# Designing a minibinder against an arginine repressor

The starting design is a 94-residue minibinder that sets a sheet, two helices and their loops against the arginine repressor from Calditrichota.

Target sequence: MSKKRERQYTIKKIVQEEQIANQAQLLERLQQSGFKVTQATLSRDLQEMGIVRVRTSSGFRYMISEEEGTHSFTRIVSMEILSIDANESVVLVKTLTGRAKGVAIFIDRLEHPHILGTVAGESAVIVVPDSVKNIAQIKQDLESIVAT

Starting binder sequence: SLVDVYDDGDRRYFFVPLEFDDRRYLVHGLFTPDGEAGNASFIARIADRIGLSDDEFDRFVAENRDALEEAHAIVDASDENVEFDVIPLPLRRR

Predicted complex (target, then binder):
Amino acid sequence: MSKKRERQYTIKKIVQEEQIANQAQLLERLQQSGFKVTQATLSRDLQEMGIVRVRTSSGFRYMISEEEGTHSFTRIVSMEILSIDANESVVLVKTLTGRAKGVAIFIDRLEHPHILGTVAGESAVIVVPDSVKNIAQIKQDLESIVAT
Amino acid sequence: SLVDVYDDGDRRYFFVPLEFDDRRYLVHGLFTPDGEAGNASFIARIADRIGLSDDEFDRFVAENRDALEEAHAIVDASDENVEFDVIPLPLRRR
């Protein structure tokens, strides 16, 4: 039996028999069983084995999923942005009410070379360009980033 | 720190800047009570969404070790599940 198969068999037994709530606990338990694994290797093992973290009445627990998980990729910020518009001076990003601050922070973290900064209201973000010449590029880049 | 956690009064979220082969990525993670059950395989799922081969995975993790370990610790310790996107970014600003 290969080292990988022995490791994954041990992971299976631990997860089935013990309350393992996170990867740090599983790493510690594996080390006690004589396995030296990196965080990255363990992450891949858990994905291959279909192990998921489930909330139970006593807290989180790792469990082997008997069904293939279906994951719908949805860009978080695209769900909150209603439109991206521009005039001669600024780019205006309209958002769900109460989400403009979070969207503005997201835009700031993109570190776009032509965005000087953002200002958020309740339902809109004003995106301030470094030059009005770059407004069209900023609008296009933001649209491309939030498209699914 | 390499990972910024935000609380805007409505939601809690974090950002992880990553680089690989001259491309930039931003992980945008959202804490949710009904979040995806992929928390157990967070690093592997990031690599999958970037489209890394098995040969590229170890190099990706090594080149982004500190950021990925910090992000994983946040996810691993959380009382909430985490949903996330991986956003490819434009060319490096500098």

On the binder's sheet, Y6, F15, L26 and H28 cover a patch formed by target I76, I105, F106 and R109. Binder A40 rests on target V52 and Y62, while the binder's helices meet polar target residues, including Q23, S43, R44 and Q47. All structures and binding effects here are computed, and experiments might show something different.

Each variant is compared with the working design, the best one so far.

## R11W/D79M

Binder loop residue R11 forms a salt bridge with target E80 but lies against the like-charged R99. Binder D79 hydrogen-bonds to target R55 through its own backbone.

Predicted affinity is essentially unchanged, so the starting design stays. W11 touches target I76 and hydrogen-bonds to E80, perhaps an even trade for the salt bridge. M79 keeps the backbone bond, which needs no particular side chain.

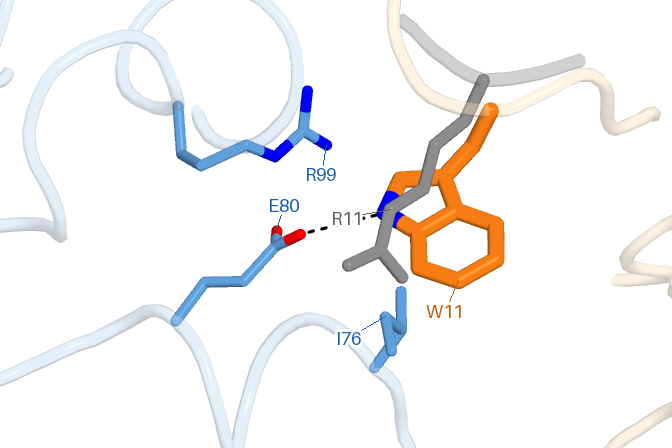
R11W near target I76, E80 and R99, with the old side chain gray, the new one orange and target residues blue. Only one of the repeated predictions is pictured each time, with dashes for its possible hydrogen bonds; the discussion ignores those that don't recur across predictions.

## P17H/R49Y

P17, in the binder's second strand, has no steady contact, while R49, in its first helix, rests on target F73.

This variant is a better predicted binder and becomes the working design. H17 hydrogen-bonds to the backbone of target R109 and touches E111, and Y49 hydrogen-bonds to target R75. Either swap could help, since proline suits strands poorly and tyrosine removes a positive charge near a target arginine.

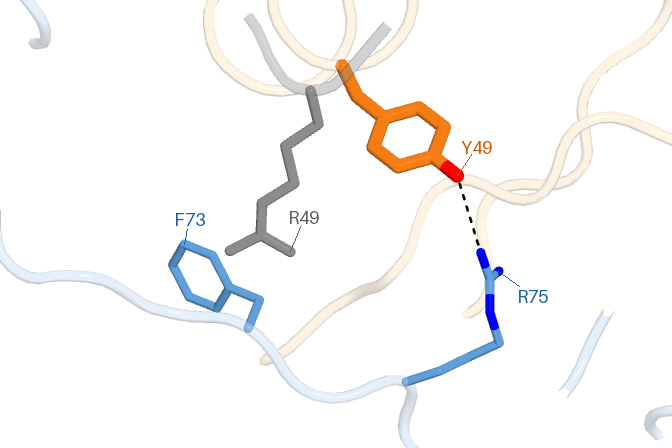
R49Y beside target F73 and R75.

## Y6F/F15L/L26Y

These swaps lie across the binder's sheet. Y6 touches target I105, F15 covers target I105, F106 and R109, and L26 meets target R109 and L110.

The calculation strongly disfavors the set and finds no reliable placement for the binder. Shrinking one side chain while enlarging its neighbor may spoil the fit, though no swap is tested alone.

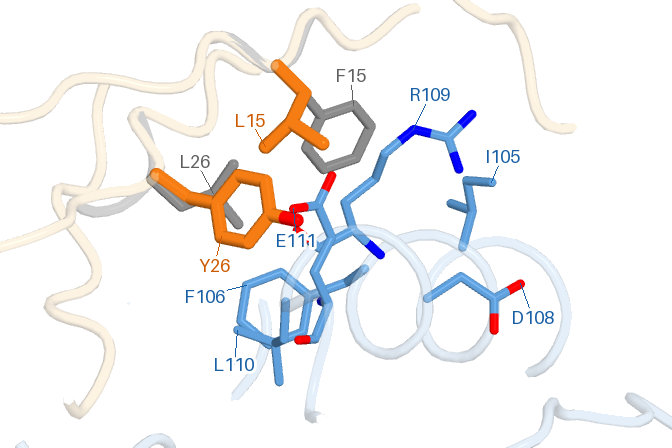
L26Y and F15L laid onto the working design's pose, near target I105, F106, R109 and L110.

## V61R/D76S

In the binder's second helix, V61 touches target A40. Binder D76 lies against target N22 and Q23 and hydrogen-bonds to the backbone of Q23 and A24.

The pair is expected to reduce affinity and is dropped. Neither new residue holds a steady contact. Aspartate is well suited to exposed backbone amides at the start of a helix, so its loss is a plausible cost, as is the lost valine packing.

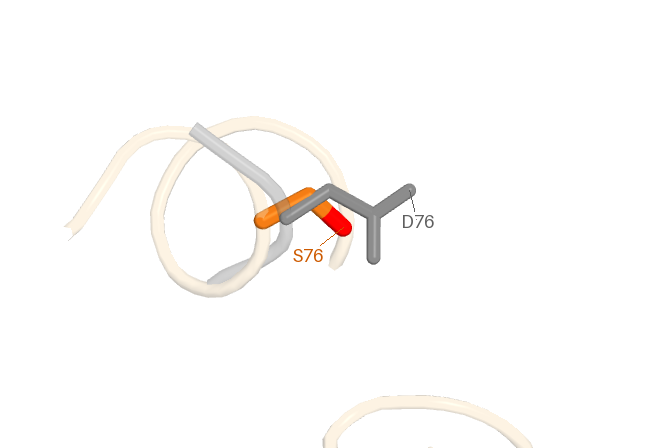
D76S, with the old binder laid onto the new pose and no target residue near enough to draw.

## F15D/E83Q

Binder F15 sits on target I105, F106 and R109, whereas binder E83, in the fifth strand, only grazes target I76.

The result is a poorer predicted binder. D15 forms a salt bridge with target R109, and Q83 remains marginal. The charge pair probably fails to repay the loss of a ring over nonpolar surface.

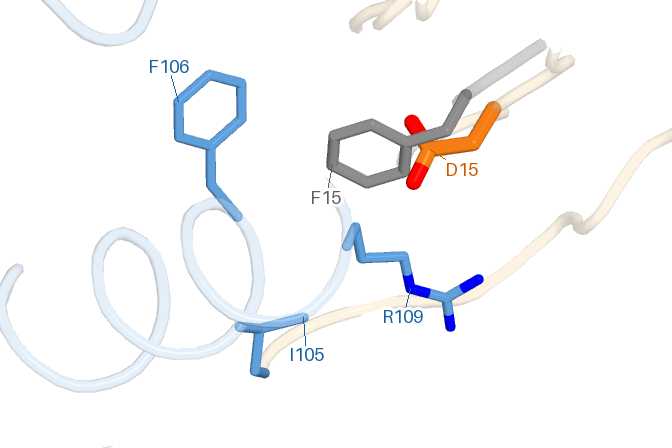
F15D with target I105, F106 and R109.

## R11Y/Y13F/S41D

Binder R11 pairs with target E80, nearby Y13 hydrogen-bonds to target R99 and touches G102, and binder loop residue S41 rests on target Q47.

Predicted affinity falls sharply, and the complex has no dependable geometry. Removing the hydroxyl at position 13 or adding charge at 41 might be responsible, but there are no new contacts to judge by.

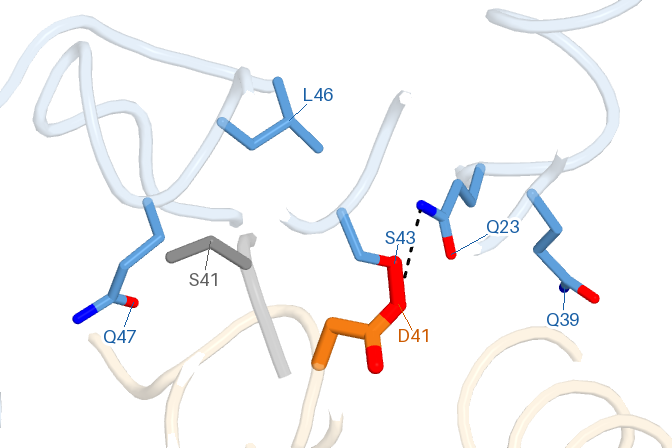
S41D near target S43, L46 and Q47.

## Y6L/S41G/E80F/P90D

Binder Y6 touches target I105. In the binder's loops, S41 meets target Q47, E80 skims target R53, R55 and F60, and P90 touches target D141.

This is a much poorer predicted binder, with an uncertain position on the target. Placing aspartate near target D141 could cause repulsion, although four simultaneous swaps leave the cause open.

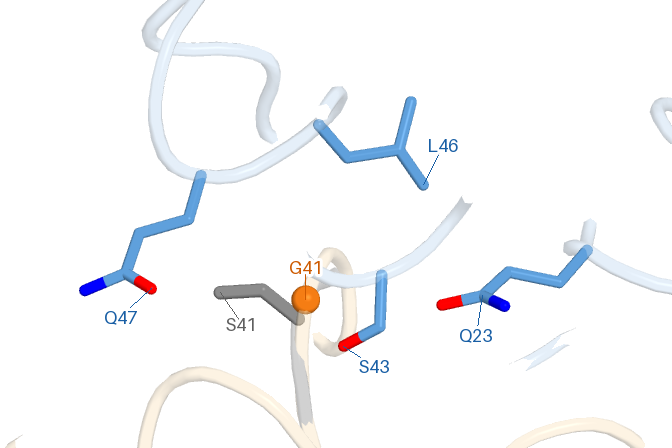
S41G near target Q23, S43, L46 and Q47.

## A40E/E83N/L89D

Binder A40 nestles among target L46, I51, V52 and Y62. Binder E83 lightly brushes target I76, and binder loop residue L89 lies on target L110.

These swaps are expected to reduce affinity greatly, and no convincing complex emerges. A likely reason is that carboxylates land on nonpolar sites, where they would shed water without gaining a charged partner.

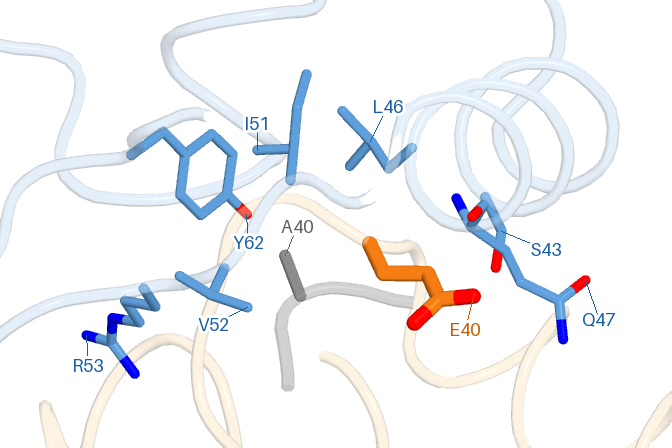
A40E laid onto the working design's pose, among target L46, I51, V52 and Y62.

## H17M/R24I/R45M

Binder H17 bonds to the backbone of target R109, binder R24 on the third strand pairs with target E111, and binder R45 on the first helix touches target F73.

The combination is heavily disfavored by the calculation, leaving the binding mode unresolved. Methionine and isoleucine cannot reproduce the polar links at positions 17 and 24, which may explain the loss.

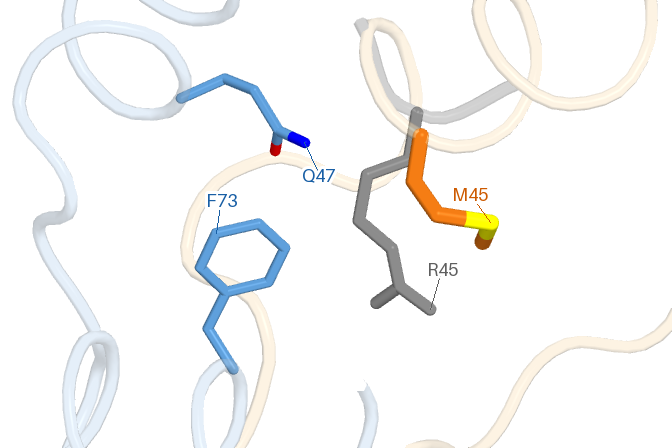
R45M with target Q47 and F73.

## Y13A/A40K/F84Y

Binder Y13 contacts target R99 and G102, binder A40 occupies the nonpolar niche by target Y62, and binder F84 just reaches target I76.

Predicted binding is far weaker, with no trustworthy pose. Both charges tried at position 40 accompany large losses, suggesting a need for something small and neutral, though other swaps were present each time.

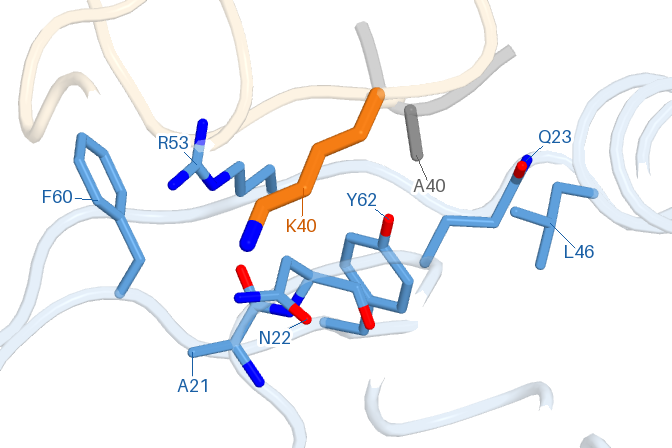
A40K laid onto the working design's pose, near target L46, R53 and Y62.

## D8L/H72A/N81P

Binder loop residue D8 forms a salt bridge with target R99. H72, in the binder's second helix, hydrogen-bonds to target Q23 and Q39, and N81, in its fifth strand, touches target F60.

A large drop in affinity is expected, and the binder cannot be placed with confidence. Lost polar contacts may contribute, as may a proline that distorts the strand.

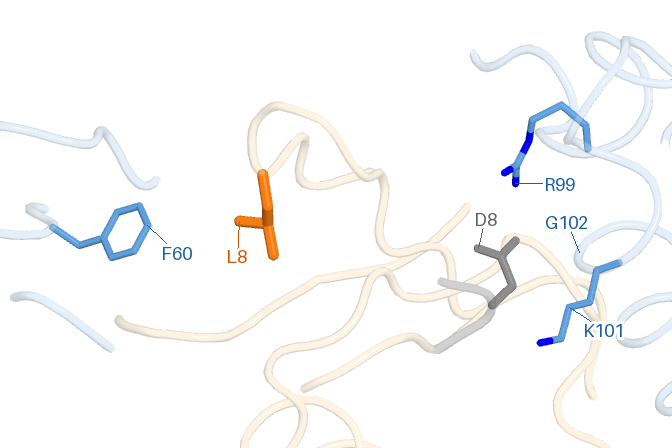
D8L laid onto the working design's pose, near target R99, K101 and G102.

## R11H/H28Y/D76I/E80I

Binder R11 pairs with target E80, and binder H28 lies on target I76 and F106. Binder D76 bonds to the target backbone at Q23 and A24, while the binder's own E80 makes only glancing contacts.

The calculation disfavors this variant by a wide margin and yields no clear arrangement. Isoleucine cannot accept the hydrogen bonds that D76 did, which fits the loss with V61R/D76S, but crowding by Y28 is also possible.

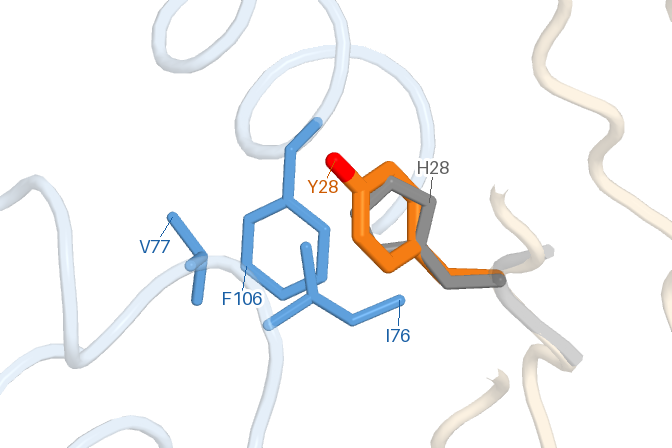
H28Y laid onto the working design's pose, beside target I76, V77 and F106.

## Y6R/R11Y/I87L

Binder Y6 touches target I105, binder R11 contacts target E80 and R99, and binder I87, in the fifth strand, meets target R75, F106 and I145.

Together the swaps are expected to reduce affinity, so the working design still carries only P17H/R49Y. R6 keeps target I105, Y11 keeps target R99 but loses the salt bridge, and L87 retains only target F106. Binder Y13 also loses its contacts, so the cost may be spread over several sites.

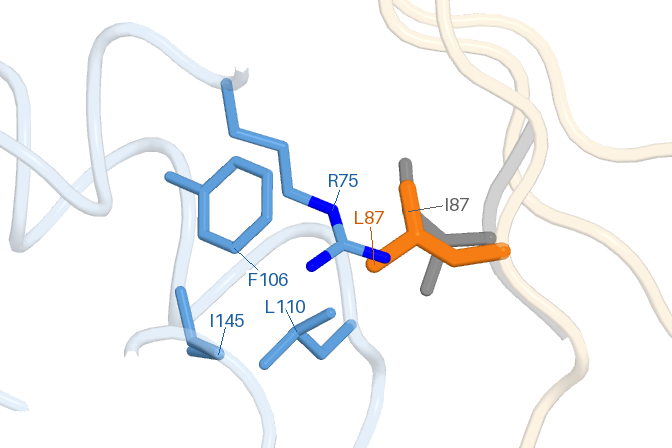
I87L with target R75, F106, L110 and I145.

## N81F/E83I/D85E

Along the binder's fifth strand, N81 touches target F60 and E83 grazes target I76. Binder D85 lies against target R75 and bonds to the backbone of I76.

The calculation favors this variant, and all three swaps carry forward. F81 packs against target R55 and F60, and I83 against target T74 and I76. E85 forms a salt bridge with target R75 and bonds to the backbone of I76 and V77. Broader packing and better charge pairing could both contribute.

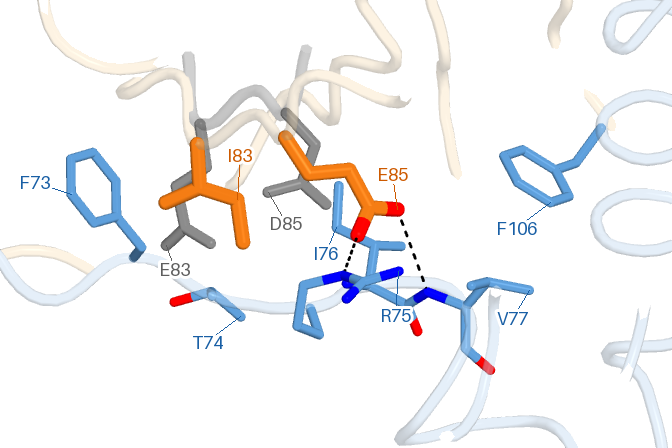
D85E and E83I beside target T74, R75, I76 and V77.

## R45W/H72N/I87V

In the working design, R45 only skims target Q47 and the stretch from H71 to F73. Binder H72 touches and hydrogen-bonds to target Q23, and binder I87 meets target F106 and I145.

The variant is a far poorer predicted binder and is set aside. W45 bonds through its backbone to target Q47, N72 and V87 keep their predecessors' partners, and binder E85 loses its bond to the backbone of target I76. These modest changes do not explain so large a loss.

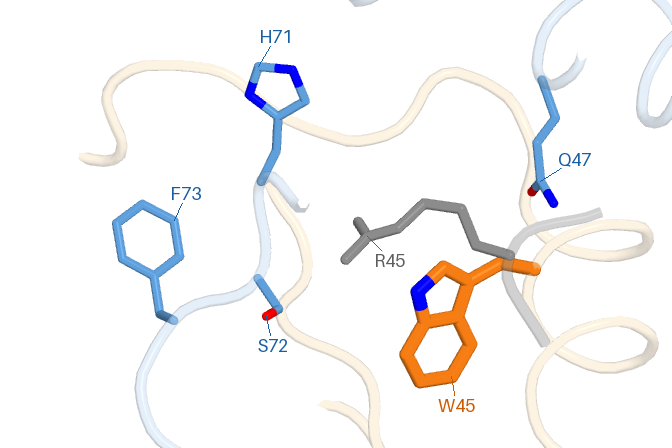
R45W near target Q47, H71, S72 and F73.

## Y13R/R45W/H72N/E85D

Binder Y13 now touches only target G102. Binder R45 has fleeting contacts, H72 bonds to target Q23, and E85 engages target R75 and the adjoining backbone.

This set is expected to enhance affinity and becomes the working design. R13 takes over the salt bridge to target E80 from binder R11, despite lying near target R99. W45 packs against target Q47, H71 and F73, N72 keeps the bond to target Q23, and D85 still pairs with target R75. Since R45W/H72N also appeared in the previous variant, their effect seems to depend on the accompanying swaps.

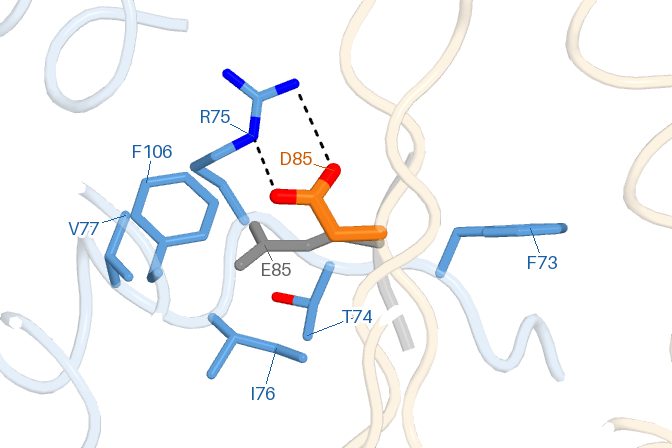
E85D beside target T74, R75, I76 and V77.

## S41G/I83E/I87V

Binder S41 now hydrogen-bonds to target S43. On the binder's fifth strand, I83 touches target I76 and I87 touches target F106.

The outcome is a better predicted binder, and the swaps are kept. G41 bonds to target S43 through its backbone, V87 reaches target R75, F106 and I145, and E83 makes little contact. Binder A40 gains a backbone bond with target I51, perhaps because glycine lets the loop adjust. S41G and I87V each appeared in a strongly disfavored variant, so a group's outcome says little about any one member.

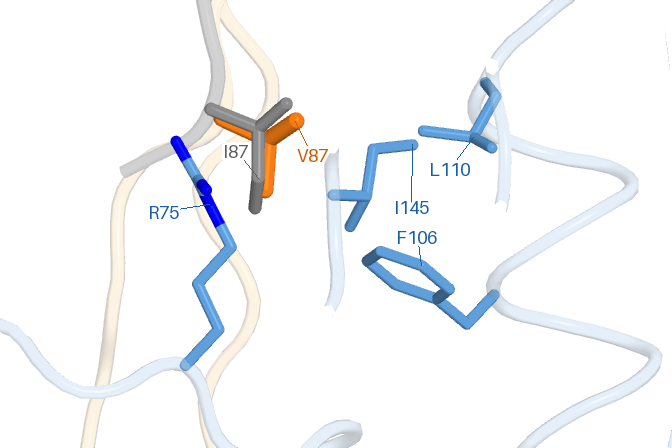
I87V with target R75, F106, L110 and I145.

## The final design: Y13R/P17H/S41G/R45W/R49Y/H72N/N81F/I87V

This last working design is the best overall, a far better predicted binder than the start, with a confidently modelled interface. Positions 83 and 85 have returned to their original residues.

Final binder sequence: SLVDVYDDGDRRRFFVHLEFDDRRYLVHGLFTPDGEAGNAGFIAWIADYIGLSDDEFDRFVAENRDALEEANAIVDASDEFVEFDVVPLPLRRR

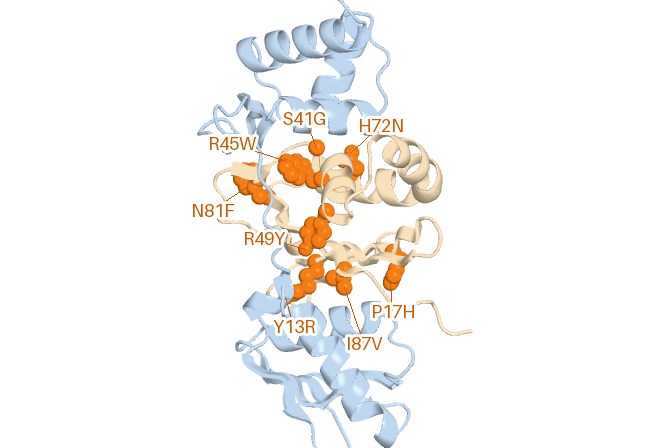
The final complex, with the target pale blue, the binder pale orange and side chains that differ from the start as orange spheres.

## What this target wants from a binder

The predictions favor a largely nonpolar sheet face over target I76, I105, F106 and L110, supplied by binder Y6, F15, L26, H28, V87 and L89. They also favor designs with added aromatic rings: binder W45 and Y49 along the target loop around H71, and binder F81 against target R55 and F60.

Favored polar residues have specific partners. Binder D76 and an acid at position 85 reach the target backbone near Q23 and I76, respectively. Binder H17 bonds to the backbone of target R109, while binder R13 and R24 pair with target E80 and E111. Small residues at binder positions 40 and 41 appear to let the backbone approach target I51 and S43.

The calculation disfavors variants that put charge on the nonpolar contacts at binder positions 15, 40 or 89, or that remove D76. All of these preferences come from grouped swaps, so each is best treated as dependent on its neighbors.